Designing a minibinder against ribosomal protein uL18

A tyrosine on a β-strand of the bacterial large ribosomal subunit protein uL18 presents both a flat aromatic ring and a hydrogen-bonding hydroxyl. This protein was the target for a 72-residue minibinder. All structures and binding changes described here came from a computer model's assessment of predicted interfaces, and none was measured.

Target sequence: MATARDRKRKKIRAKISGTSTRPRLSVFKSNTAIYAQLIDDEKASTLVSASGSDAGKVGQEIAKKAIAKKINKIVFDRGGYIYTGKILALAEGARKAGLKF

Starting binder sequence: GHYVKVDEISKGTYVLLYRDEEGQEHILKFYYNKDYIKFFRNTSKKIAREAIRAFKRFLRKKGKSAKKIKVQ

Co-folded model of the target and the binder:
């Protein structure tokens, strides 16, 4: 029987890693904004970023910035969030703007 | 570089939107208490140092002490 703590530990140990050519799309939200960035985990650096109150627009913006840098494919990292409203809207916006994941 | 936005998303947990000298924006999530900062992801030493300096400027603007802060 898995407890809530066991589920959290399994999420934390899930391995998602980005590179310069297939970076990790990292997403998190606060009460006021949703934040997205493409991370090169090998360099521990941000390639592009976007934030705002409208998740779909943030998704579109991060995708446009990525494509301008010749980045088309990414690994999506939900950051332990449930795939719901704003996270889904961000992902859909990014896909519509051309990111592949 | 300079901070663009600092958002405390929960008690002690901050998001710093930092613009470096090349115009690249970085989004850094970290825990802060008076003694240390702990970043939620691996962060290059250069960016971490710059982010801490920018966060100290934010603290001074709020009238708070900006003492030496250790990275954990």
């Amino acid at each position: 029987m898995a407890t809530a703590r066991d589920r959290k530990r399994k999420k934390i140990r899930a391995k998602i890693s980005g590179t310069s050519t297939r970076p990790r799309l990292s997403v998190f939200k606060s009460n006021t904004a949703i934040y997205a960035q493409l991370i090169d985990d090998e360099k521990a650096s941000t390639l592009v970023s976007a934030s705002g109150s409208d998740a779909g627009k943030v998704g579109q913006e991060i995708a446009k910035k990525a494509i301008a840098k010749k980045i088309n494919k990414i690994v999506f990292d939900r950051g332990g969030y449930i795939y719901t409203g704003k996270i889904l809207a961000l992902a859909e916006g990014a896909r519509k703007a051309g990111l592949k994941f | 570089g300079h901070y663009v936005k600092v958002d405390e998303i929960s008690k002690g947990t901050y998001v710093l939107l930092y613009r470096d000298e090349e115009g690249q924006e970085h989004i850094l999530k970290f825990y802060y208490n008076k003694d240390y900062i702990k970043f939620f992801r691996n962060t290059s030493k250069k960016i971490a140092r710059e982010a801490i300096r920018a966060f100290k400027r934010f603290l001074r603007k709020k009238g708070k002490s900006a003492k030496k802060i250790k990275v954990q």

Each step tested a mutation in the parent sequence, meaning the best design up to that point. The starting binder had no reliably predicted position on the target.

Step 1. L17Y likely disfavored complex formation. The mutation replaced a leucine on the binder's second strand with a larger, aromatic side chain. Neither version could be placed with confidence, so no contact explained the decline.

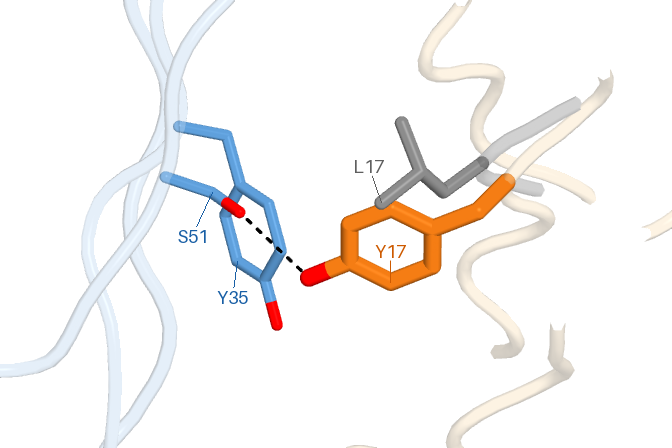
L17Y near target Tyr35 and Ser51, with the old side chain gray, the new one orange and target residues blue, as in all the close-ups. Each close-up shows one of several predicted models, with close polar atoms joined by dashes; the text follows the consensus of the predictions, so the two can differ.

Step 2. D7K in the binder was expected to lower affinity for the target. It turned a negative charge on the first strand into a positive one. The binding mode remained uncertain, leaving the cause unknown.

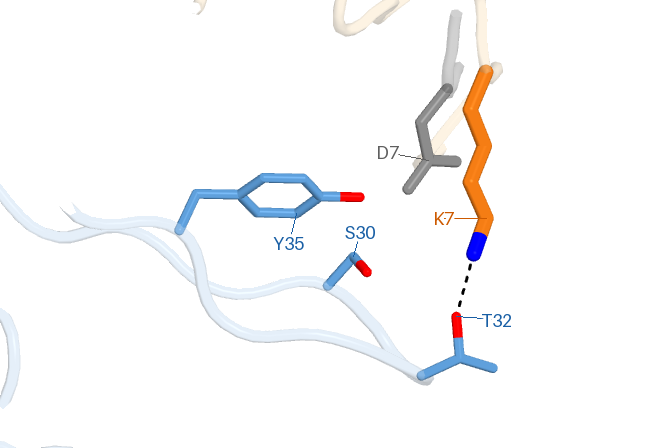
D7K with target Ser30, Thr32 and Tyr35.

Step 3. The L17N variant's predicted grip on the target was looser than before. Asparagine is polar and generally less suited to a strand than leucine, but there was no dependable complex in which to trace its effect.

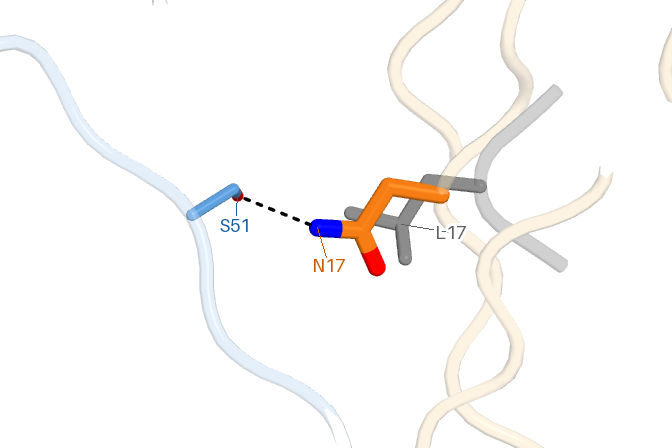
L17N beside target Ser51.

Step 4. Here R41K was examined, and modelled binding was diminished by it. This binder loop position kept its positive charge but lost arginine's broad hydrogen-bonding group. Whether that mattered was unclear, since neither version docked convincingly.

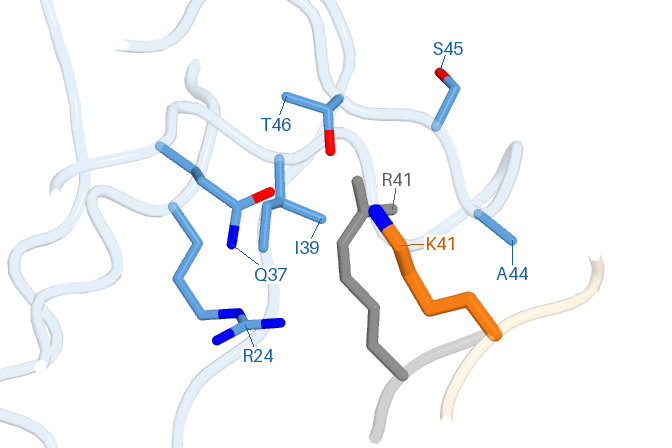
R41K with target Arg24, Gln37, Ile39, Ala44, Ser45 and Thr46.

Step 5. With V15I, the computed association of binder and target seemed to hold. The slightly larger side chain on the second strand packed against target Phe28 and Tyr35, a natural setting for a hydrophobic residue. Although contacts could now be assigned, there was no clear gain, and the starting design remained the parent sequence.

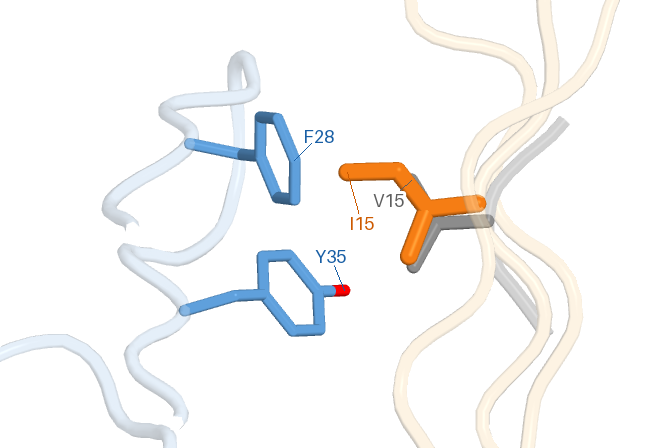
V15I with target Phe28 and Tyr35.

Step 6. Variant H26I showed a large increase in predicted affinity relative to the parent sequence. The binder now took up a defined position, yet the new isoleucine on its third strand only grazed target Thr46 and Ser49. Such light contact hardly explained the gain. Isoleucine favors β-structure and may have steadied the strand, whose next residue, Ile27, formed a backbone hydrogen bond with target Gln37. H26I was carried forward into the parent sequence.

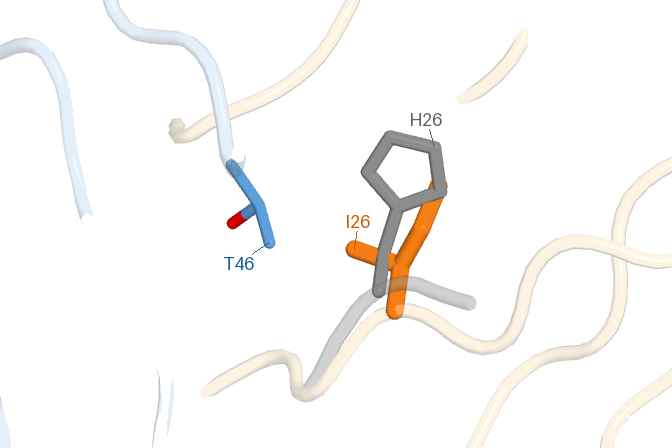
H26I beside target Thr46.

Step 7. L17N, now on the H26I background, likely disfavored complex formation. Binder Leu17 had only brushed target Ser51, and asparagine brushed both Ser51 and Tyr35. So small a change in contacts suggested that the cost lay elsewhere, perhaps in the stability of the binder's own sheet.

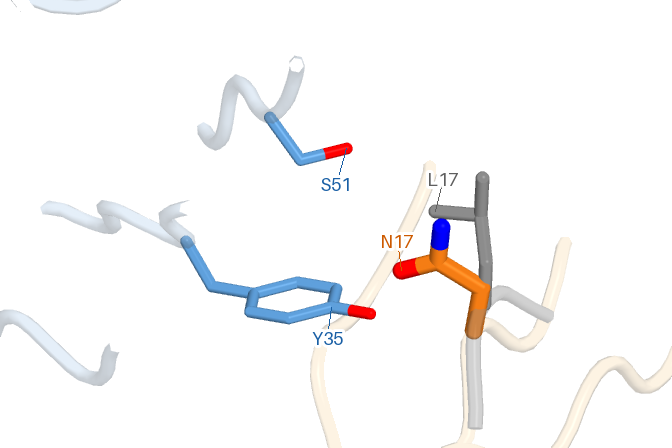
L17N with target Tyr35 and Ser51.

Step 8. D7W was expected to lower affinity for the target. Binder Asp7 had hydrogen-bonded to target Ser30 and Tyr35 while resting against the tyrosine. Tryptophan packed against both of these and Phe28, but made neither bond, and the binder shifted. Binder Lys5 lost its hydrogen bond to Tyr35, and binder Ile9 lost its packing on target Lys29 and Ser30. Added bulk apparently could not replace well-placed polar contacts.

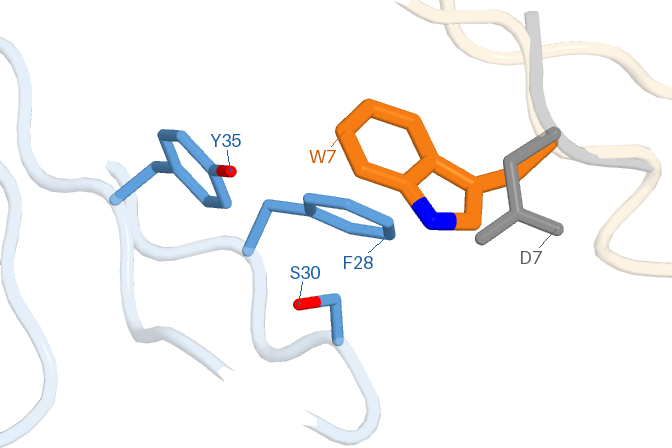
D7W with target Phe28, Ser30 and Tyr35, the old binder laid onto the new pose.

Step 9. The D7T variant's modelled grip was looser than the parent sequence's. Threonine scarcely reached target Tyr35 and made neither of aspartate's hydrogen bonds. The bond from binder Lys5 to Tyr35 and the packing of binder Ile9 on target Lys29 also disappeared, although binder Gln72 gained contact with target Lys10. With lysine, tryptophan and threonine all faring worse, the position seemed to need a short carboxylate able to accept bonds from the target's hydroxyls.

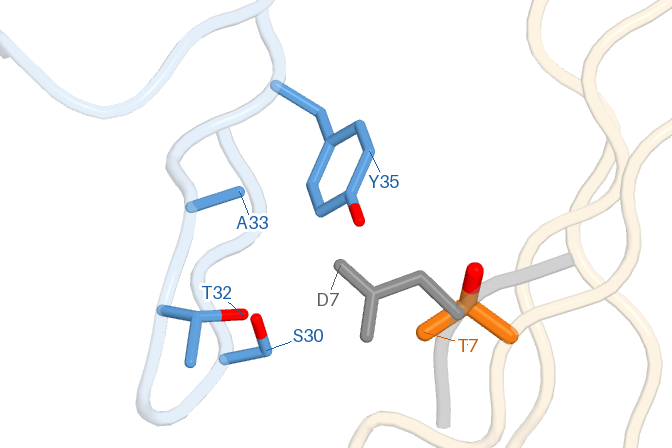
D7T with target Ser30, Thr32, Ala33 and Tyr35.

Step 10. When I27W was examined, predicted binding was diminished. Ile27, on the binder's third strand, had nestled against target Phe28, Tyr35, Ala36, Gln37 and Ser49. Tryptophan kept the backbone bond to Gln37 and reached Ser51, but no longer packed on Phe28, Ala36 or Ser49. Target Tyr35 also lost its hydrogen bond with binder Lys5 and its packing with binder Asp7 and Val15. The indole ring was probably too large for this central position.

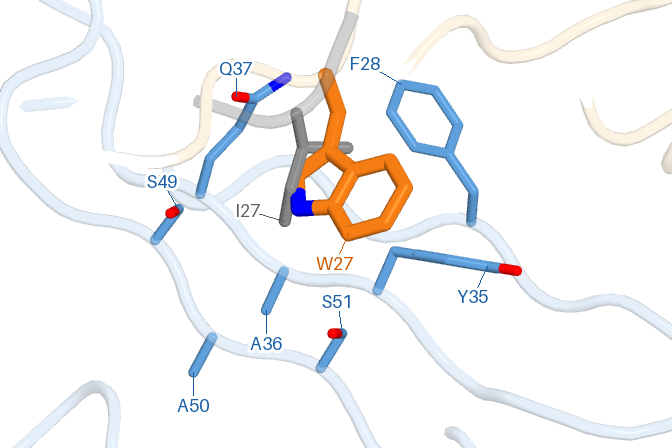
I27W with target Phe28, Tyr35, Ala36, Gln37, Ser49, Ala50 and Ser51.

Step 11. With L17M, the modelled association seemed to hold. Where leucine had lightly touched target Ser51, the flexible, similarly hydrophobic methionine lay against target Tyr35. The new contact brought no clear benefit, so the parent sequence kept Leu17.

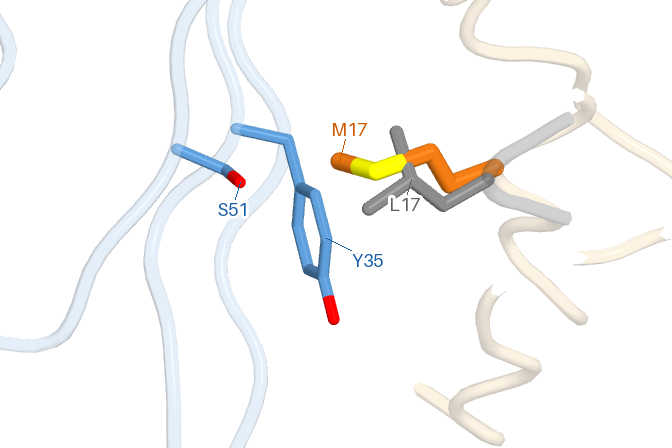
L17M with target Tyr35 and Ser51.

Step 12. Variant K29A showed a large drop in predicted affinity. Binder Lys29, on the third strand, had packed against target Phe28, as a lysine's long hydrocarbon stem can on an aromatic ring. With alanine, the binder could no longer be placed reliably. The loss of that stem, the charge or both may have been responsible.

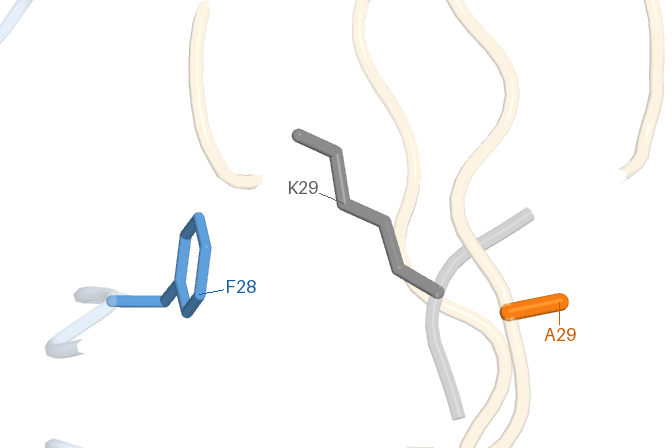
K29A beside target Phe28.

Step 13. L17Y, retested with H26I present, likely disfavored complex formation by a wide margin. Leucine's faint contact with target Ser51 gave way to a complex with no trustworthy arrangement. That contact seemed too minor to explain the loss, and the rigid ring may instead have crowded neighboring side chains.

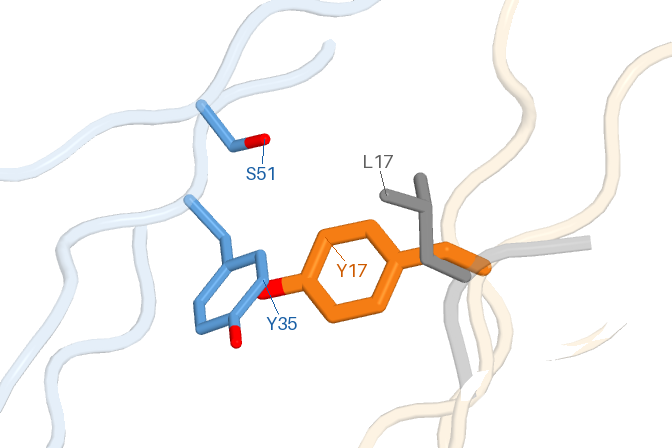
L17Y with target Tyr35 and Ser51, the variant laid onto the earlier design's pose.

Step 14. K5W was expected to lower affinity sharply. Lys5, on the binder's first strand, had both packed against target Tyr35 and hydrogen-bonded to it. The tryptophan variant had no dependable binding mode, suggesting that a bulky ring could not stand in for the slender, amine-tipped side chain.

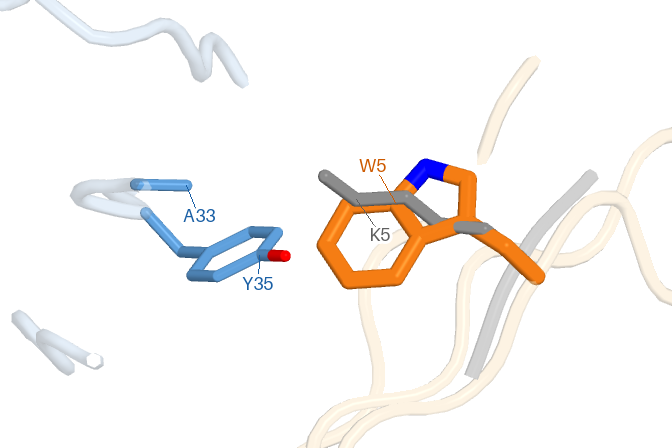
K5W with target Ala33 and Tyr35, the variant laid onto the earlier design's pose.

Step 15. The K5E variant's computed grip was looser than the parent sequence's. Glutamate barely met target Tyr35, giving up lysine's hydrogen bond and packing, and a backbone bond gained between binder Asn42 and target Thr46 did not compensate. Both replacements at position 5 were consistent with a preference for lysine's reach and amine.

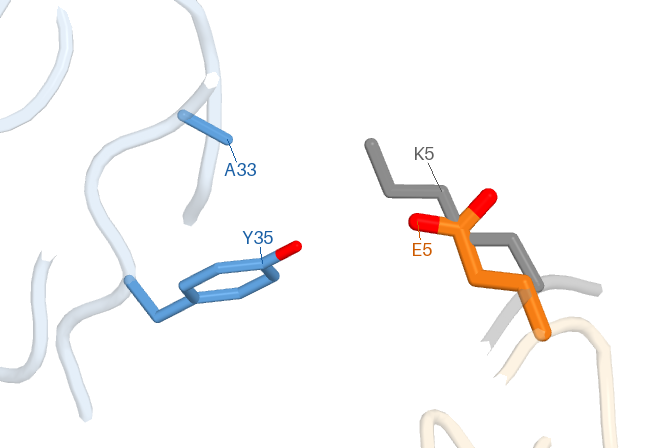
K5E with target Ala33 and Tyr35.

Step 16. Here I9Y was examined, and modelled binding was diminished by it. Like isoleucine, tyrosine at this first-strand position packed on target Phe28, Lys29 and Ser30. Elsewhere, binder Leu17 gained packing on target Tyr35, and binder Asn42 a backbone bond to target Thr46. However, binder Lys5 lost its bond to Tyr35, and binder Ile27 lost its packing on Phe28. The larger ring seemed to unsettle the interface without finding new partners of its own.

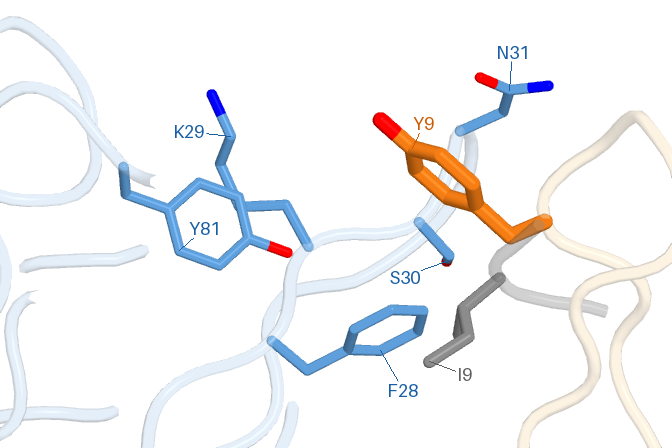
I9Y with target Phe28, Lys29, Ser30, Asn31 and Tyr81.

Step 17. With N42Y, the predicted association seemed to improve greatly. Asn42, in a binder loop, had hydrogen-bonded to target Gln37 and Thr46, including a backbone-to-backbone bond with the latter. Tyrosine gave up that backbone pairing but still bonded to both residues, and it added packing against target Gln37 and Ile39. The gain plausibly came from covering a hydrophobic surface while keeping the polar partners satisfied. N42Y joined H26I in the parent sequence.

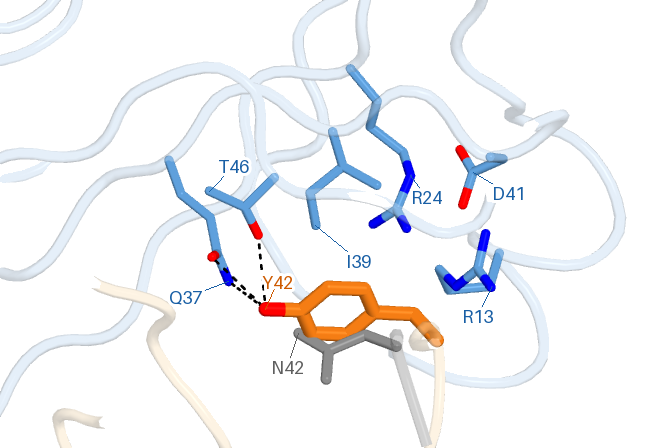
N42Y with target Arg13, Arg24, Gln37, Ile39, Asp41 and Thr46, the old binder laid onto the new pose.

Step 18. Variant L17K had a predicted affinity roughly matching that of the parent sequence, and it was not retained. Lysine formed a hydrogen bond to target Ser51, which leucine had merely skimmed. As with methionine, a flexible side chain was tolerated at this peripheral position, but its extra contact brought no evident gain.

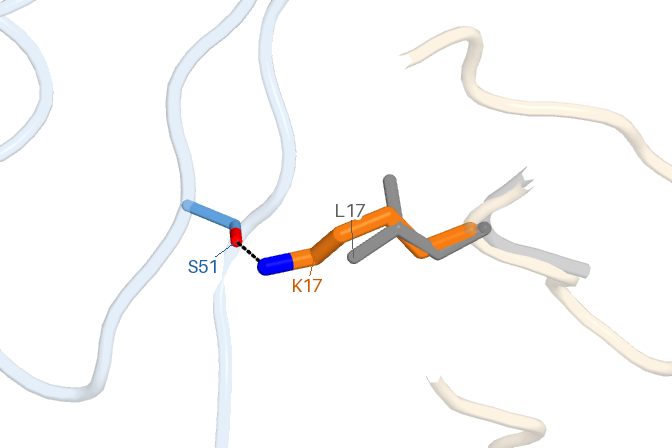
L17K beside target Ser51.

The best design overall was H26I+N42Y, which had a confidently modelled interface and far better predicted binding than the starting design.

Final binder sequence: GHYVKVDEISKGTYVLLYRDEEGQEIILKFYYNKDYIKFFRYTSKKIAREAIRAFKRFLRKKGKSAKKIKVQ

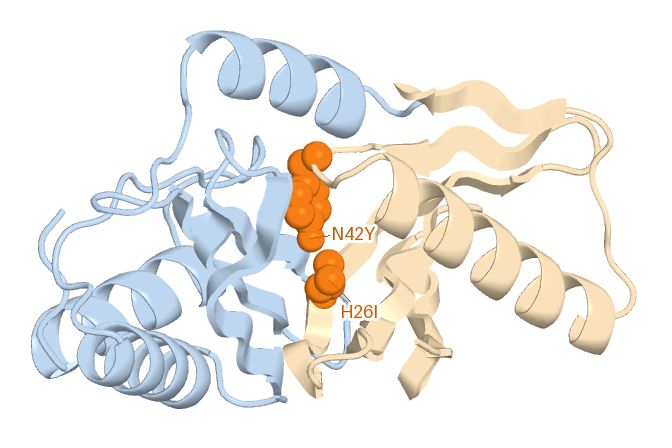
The whole final complex, with the target pale blue, the binder pale orange and the side chains that differ from the start shown as orange spheres.

The predictions favored a binder that covered target Phe28 and Tyr35 with compact hydrophobic side chains and hydrogen-bonded to the adjoining strands. Binder Ile27 was central, packing on both rings and bonding through its backbone to target Gln37. Binder Val15 also covered the rings, with isoleucine tolerated there, while Ile9 lay against target Lys29 and Ser30. Position 7 favored aspartate, bonded to target Ser30 and Tyr35. Position 29 favored lysine, which in the final model packed on Phe28 and formed a salt bridge with target Asp6, despite the like charge of target Arg9 nearby. Lysine was also preferred at position 5, although it made no notable contact in the final model.

The improvements came from a strand-favoring isoleucine at binder position 26, which ended up packed on target Thr46, and a tyrosine at position 42 that combined hydrogen bonding with packing near target Gln37 and Ile39. Further contacts, untested by mutation, joined binder Gln24 and Glu25 to target Ser49, binder Tyr31 and Tyr36 to target Met1, and binder Ser44 to target Ala44.

The predictions argued against large aromatic residues at binder positions 5, 7, 9, 17 and 27, against reversing the charge at 5 or 7, and against threonine at 7, asparagine at 17 or alanine at 29. A new ring was favored only at position 42, where it added packing and kept the existing hydrogen-bond partners.